# Mutations in a minibinder against DNA protection during starvation protein 2

Target, DNA protection during starvation protein 2: MKPNIGLSDKQRAGVVEILNTLLADEYVLYTKTRNYHWNVVGPRFNELHRFFQEQYEALDEVVDAVAERVRALGGEALGTLTEFLKRTRLKEHPGRYPEARAMLANLLEDHEAIIRHLRADLETCAEKYRDMGTNDFLTELMQRHEKMAWMLRAFLEEE

Starting binder: SEEEREAEERRFQAASSEAFDELYAAAEEYFDVREERRRARGLSPEEEEAFDRREAELYRKMKRARKAYFKVDRAYSKWYKENF

Predicted starting complex, target first:
Amino acid sequence: MKPNIGLSDKQRAGVVEILNTLLADEYVLYTKTRNYHWNVVGPRFNELHRFFQEQYEALDEVVDAVAERVRALGGEALGTLTEFLKRTRLKEHPGRYPEARAMLANLLEDHEAIIRHLRADLETCAEKYRDMGTNDFLTELMQRHEKMAWMLRAFLEEE
Amino acid sequence: SEEEREAEERRFQAASSEAFDELYAAAEEYFDVREERRRARGLSPEEEEAFDRREAELYRKMKRARKAYFKVDRAYSKWYKENF
């Protein structure tokens, strides 16, 4: 049944397109974070193993929340790896297992890219599609990513 | 000896874990107070000064924890290269 929630079909479709593109990025970042959790080695293994797990568990919740919002707007959530890879704006590095510092830097770069997209997309939802609910949703996600980026940044910067 | 190396590694691992956890907690607390202030509306001059004091305290705590973490990290990394 089509939602009757004060947004037109065109408005809901536009927002769903934004959310599905975000969903692809979130899933790729989740996967990269899990990859690093599995593959981190060296003197900081114990701490980074835990830290990366905490990060990807938080991203798993974000992935689910984005997909559920797509469904709440009457859209179909992307749900296959092929679809995620076609839509994502993030870059993967298959077969590469960098040092722990580079792992942290790579994840930070991806979080920052997503933050920049969220900042633009939340404005588009409000201004173009008049969807203040999704504007608020994306604002909350941006703040979650800002915190995760802050925590990664804390362990990267040294003199 | 191998036993001496393993014992020394366990000491480094414990120090590293403790320093990591202290920096994690300090960084999180500092971030959270800054977010609380950013979201606040209509702060009185007294409330602004209370946030100033709290943020300064948490910033110093985080800076100390970060310095301690990277000191341990450098020592452990040097030891690791020499022994592995």

All complex structures and effects on binding described here were predicted by computation, not measured.

## Outer contacts of the two binder helices

The first step, p.Tyr76Phe in binder helix 2, left computed binding about the same. Both rings packed against Pro43 in a target loop, suggesting that the tyrosine hydroxyl added little. The starting design remained the baseline.

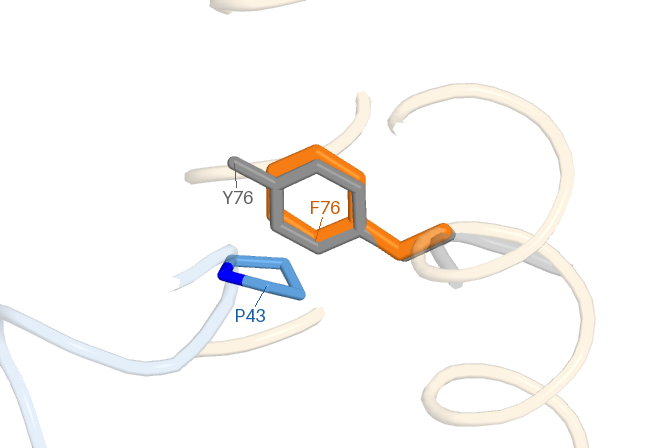
The p.Tyr76Phe site, with the old side chain in gray, the new one in orange and target Pro43 in blue. Here and below, any dashes link polar atoms that lie close in one sampled model; the description keeps to bonds found in a majority of the models.

With p.Arg39Gln in helix 1, computed binding again held steady. Arginine had donated a hydrogen bond to target Gln143, whereas the shorter glutamine only grazed it. That bond appeared dispensable, and the mutation was not kept.

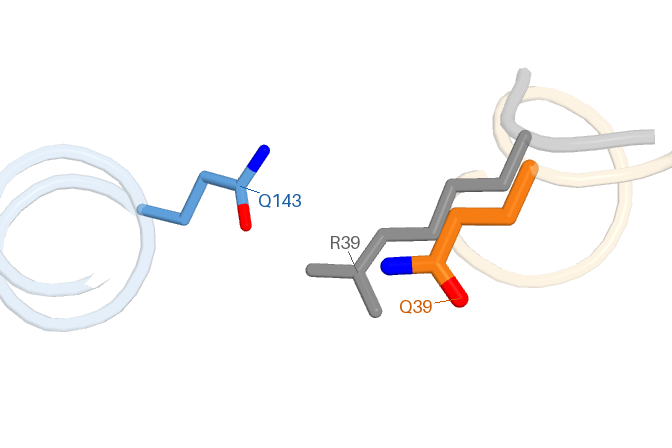
The p.Arg39Gln site with target Gln143.

Combining p.Ser16Arg, p.Ala27Val, p.Arg39Leu and p.Tyr80Leu sent computed binding sharply down. The variant could not be placed reliably on the target. In the baseline, binder Ser16 and Arg39 had hydrogen-bonded to target Glu47 and Gln143, respectively, and binder Tyr80 had rested on target Gly42 and Pro43. Binder Ala27 had packed against target Met151 and bonded to target Trp150 through its backbone. A branched valine may have crowded that close approach, but no single mutation could be blamed, and all four were discarded.

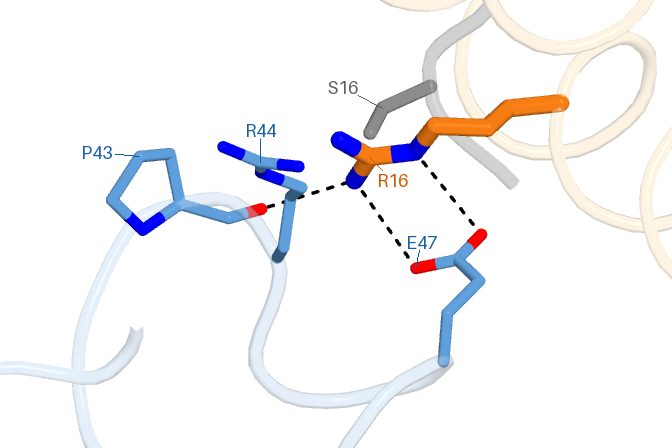
The p.Ser16Arg site with target Pro43, Arg44 and Glu47.

## Binder aromatics facing target Phe155, Trp150 and Pro43

Computed binding went down steeply with p.Tyr69Leu in helix 2. The tyrosine had packed against both Arg44 and Phe155 of the target, and with leucine the binder had no dependable docked position. A flat ring can lie along an arginine while also meeting another aromatic, a double role that leucine probably could not fill. Tyr69 stayed.

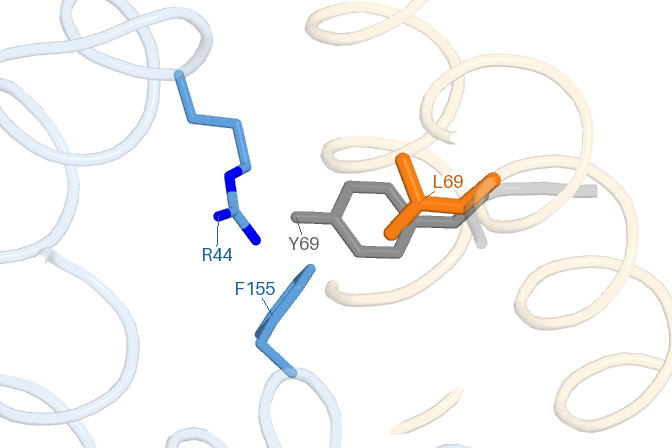
The p.Tyr69Leu variant overlaid on the baseline pose, with target Arg44 and Phe155.

The next step, p.Tyr30Glu in helix 1, made computed binding go up. Glutamate packed against target Trp150 as tyrosine had, so a ring was evidently unnecessary there. Elsewhere, binder Ser16 lost its hydrogen bond to target Glu47. These contacts did not explain the gain. The Glu30 variant became the baseline.

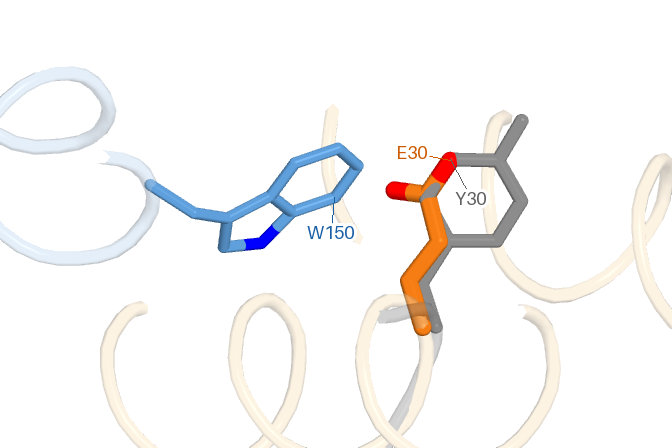
The p.Tyr30Glu site with target Trp150.

Introducing p.Tyr80Trp in helix 2 made no real difference to computed binding. In the new baseline, Tyr80 no longer touched the target consistently, while the larger indole reached target Gly42 and Pro43. This extra packing seemed too modest to matter alone, and the baseline was unchanged.

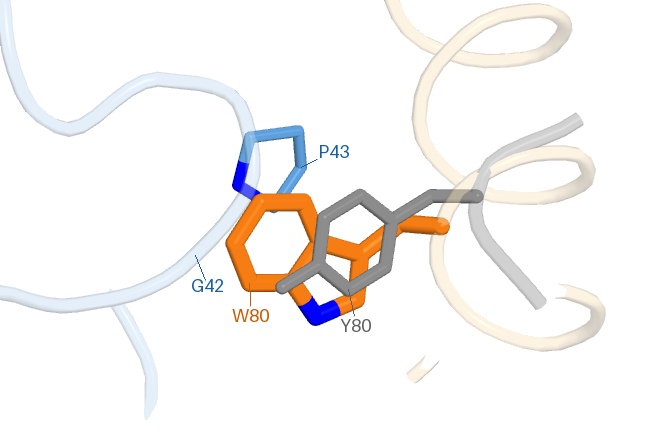
The p.Tyr80Trp site with target Gly42 and Pro43.

## Helix 1 along target Glu47, Phe51 and Phe155

Computed binding stayed level after p.Ser17Val. Serine had made a backbone hydrogen bond with target Glu47, whereas valine only brushed target Asn46, Glu47 and Arg50, a polar patch offering little to a hydrophobic group. Binder Ser16 regained its bond to Glu47, perhaps in compensation. The mutation was not adopted.

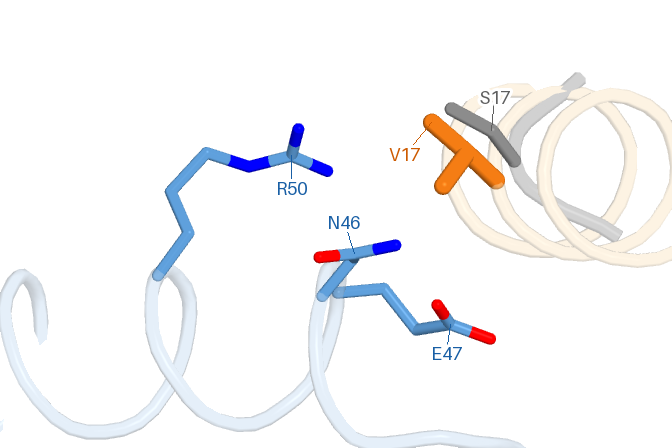
The p.Ser17Val site with target Asn46, Glu47 and Arg50.

The mutation p.Leu23Gly drove computed binding far down. Leucine had packed on target Phe155, but glycine made no lasting contact, and binder Phe70 also lost its packing on target Leu156. New contacts, from binder Ser17 to target Arg50 and from binder Tyr69 to target Glu47, did not make up the difference. The likely cause was lost hydrophobic cover over Phe155, possibly compounded by glycine's tendency to destabilize helices. Leu23 was retained.

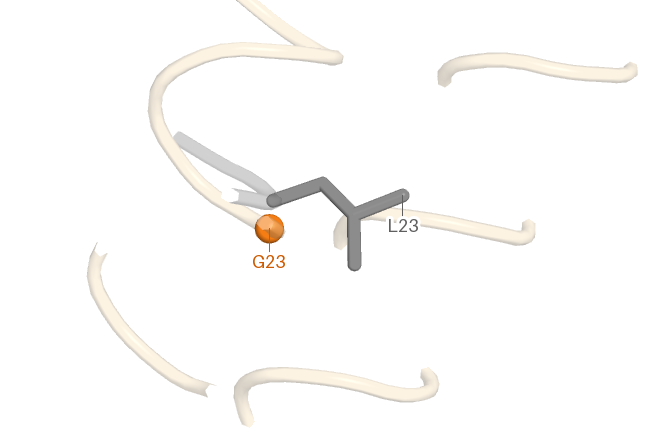
The p.Leu23Gly site, with the baseline binder overlaid on the variant's pose and no target residue near enough to be drawn.

For p.Tyr24Met, computed binding went down. Methionine preserved the packing against target Phe51, Met151 and Phe155 but lost the tyrosine's hydrogen bond to target Glu54. The site therefore seemed to prefer a rigid ring with a polar tip over a flexible hydrophobic chain, and Tyr24 was kept.

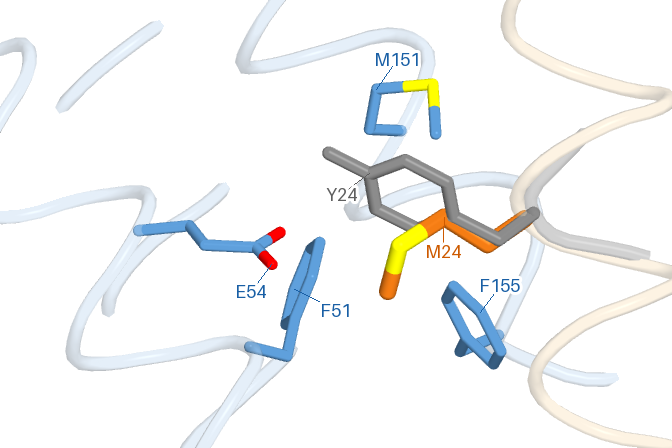
The p.Tyr24Met site with target Phe51, Glu54, Met151 and Phe155.

## Contacts around the target's C-terminal helix and tail

A step joining p.Tyr24Val, p.Phe70Tyr, p.Arg74His and p.Ser77Leu brought computed binding down heavily. No credible arrangement of the complex emerged. In the baseline, binder Phe70 had packed on target Phe155, Leu156 and Glu157, binder Arg74 had formed a salt bridge with that glutamate, and binder Ser77 had only skimmed target Pro43. Valine at position 24 lacked both the reach and the hydroxyl of tyrosine, making it a plausible contributor, although the four effects could not be separated. The set was dropped.

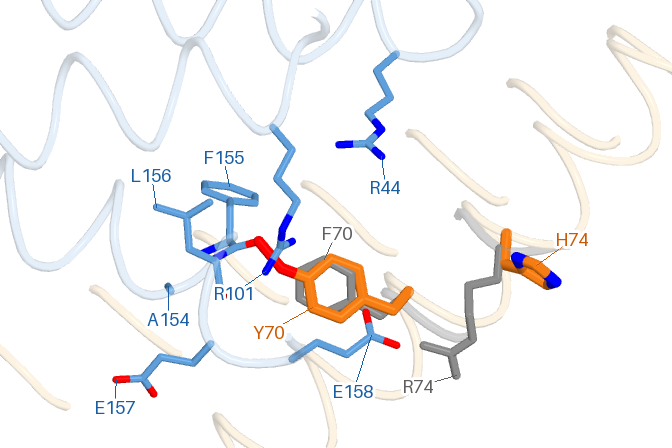
The p.Phe70Tyr and p.Arg74His sites, with target residues including Arg44, Phe155, Leu156 and Glu157.

Together, p.Ala27Thr, p.Asp32Lys, p.Arg66Tyr and p.Phe70Val made computed binding go down by a wide margin. The binder's placement was again uncertain, so any explanation rested on the old contacts. Threonine added bulk where binder Ala27 had approached target Trp150 and Met151, and lysine put a positive charge where binder Asp32 had paired with target Lys147. In helix 2, the mutations removed the arginine that bonded to the backbone of target Ala154 and Leu156, and the ring that covered target Phe155. Any of these might have contributed, and none was carried forward.

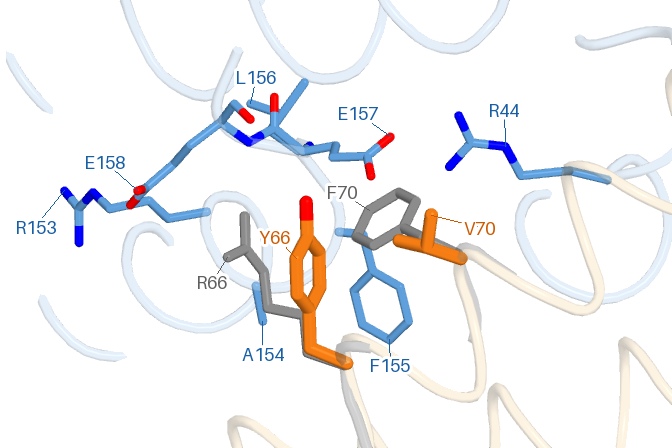
The p.Arg66Tyr and p.Phe70Val variant overlaid on the baseline pose, with target residues including Ala154, Phe155, Leu156 and Glu157.

Computed binding was essentially unmoved by p.Glu35Leu in helix 1. The mutation removed a negative charge near target Glu146, which gained a salt bridge with binder Arg38, while the leucine itself scarcely reached target Gln143. The apparent repulsion had perhaps cost little, and Glu35 remained.

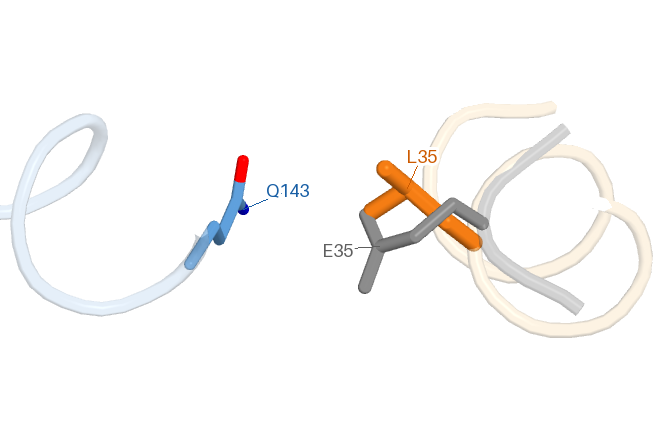
The p.Glu35Leu site with target Gln143.

## Helix 2 from target Trp150 to Pro43

With p.Arg66Lys, computed binding went neither up nor down appreciably. Arginine had hydrogen-bonded to the backbone of target Ala154 and Leu156; lysine instead bonded to that of target Glu157 and packed on target Ala154 and Glu158. Binder Arg74 also gained a salt bridge to Glu158. Either cation seemed to suit the exposed carbonyls at the end of the target helix. The baseline stood.

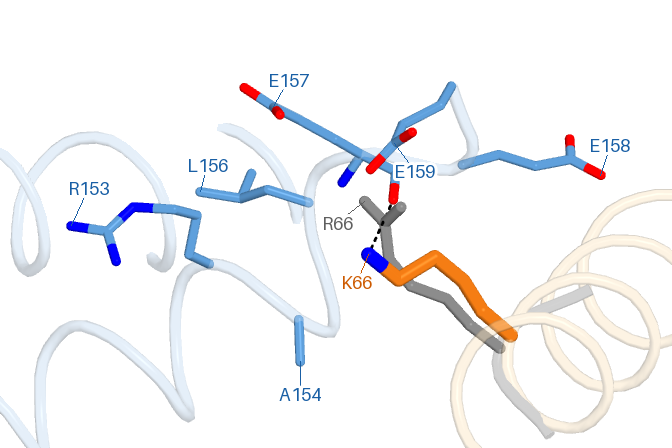
The p.Arg66Lys site, with target residues including Ala154, Leu156, Glu157 and Glu158.

Little changed in computed binding with p.Met62His. Methionine had no stable target contact in the baseline, whereas the histidine ring packed on target Trp150, and binder Arg66 gained a hydrogen bond to the backbone of target Arg153. These additions were apparently too small to count alone, and the baseline was kept.

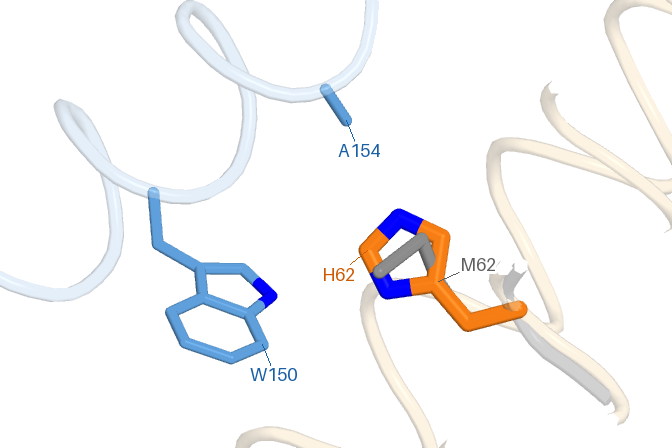
The p.Met62His site with target Trp150 and Ala154.

When p.Met62His, p.Arg66Lys, p.Tyr76Phe and p.Tyr80Trp were made together, computed binding went up. Binder His62 added packing on target Trp150, and binder Trp80 on target Gly42 and Pro43, while binder Phe76 maintained the Pro43 contact. Binder Lys66 packed on target Ala154 and hydrogen-bonded to the backbone of target Arg153 and Leu156. Each mutation had been neutral alone, so small benefits may have accumulated, and none could be singled out. This variant became the baseline.

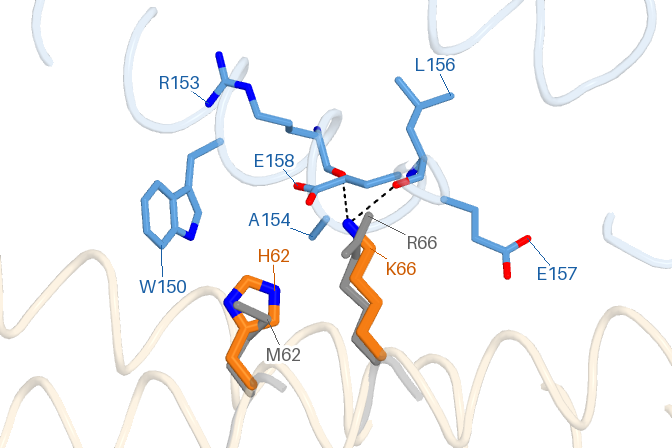
The p.Arg66Lys and p.Met62His sites, with target residues including Trp150, Arg153, Ala154 and Leu156.

## The interface as a whole

The best design carried p.Tyr30Glu, p.Met62His, p.Arg66Lys, p.Tyr76Phe and p.Tyr80Trp. Its computed binding was far above that of the starting design, and its interface was predicted with confidence.

Final binder: SEEEREAEERRFQAASSEAFDELYAAAEEEFDVREERRRARGLSPEEEEAFDRREAELYRKHKRAKKAYFKVDRAFSKWWKENF

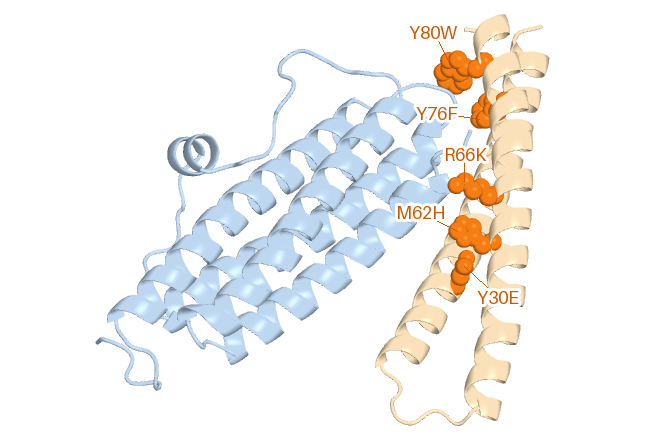
The complete complex, with the target in pale blue, the binder in pale orange and side chains differing from the start as orange spheres.

The predictions favored close hydrophobic cover of target Phe155 and its neighbors. Single mutations supported three binder positions most directly: a hydrophobic side chain at 23, a tyrosine at 24 that also reached target Glu54, and an aromatic ring at 69 spanning target Arg44 and Phe155. Binder Phe20, Ala27, Phe31 and Phe70 completed the packing, but none was tested alone. The same held for salt bridges from binder Asp21, Glu28, Asp32, Asp73 and Arg74 to target Arg50, Lys147, Arg44 and Glu157.

Around this core, the predictions favored glutamate over tyrosine at binder position 30, and the combination of rings at 62, 76 and 80 with lysine at 66. Positions 17, 35 and 39 tolerated the single changes tried. The changes to avoid were stripping the side chain from Leu23 and replacing Tyr24 or Tyr69 with nonaromatic residues, with more tentative evidence against enlarging Ala27, reversing the charge of Asp32 or altering Phe70.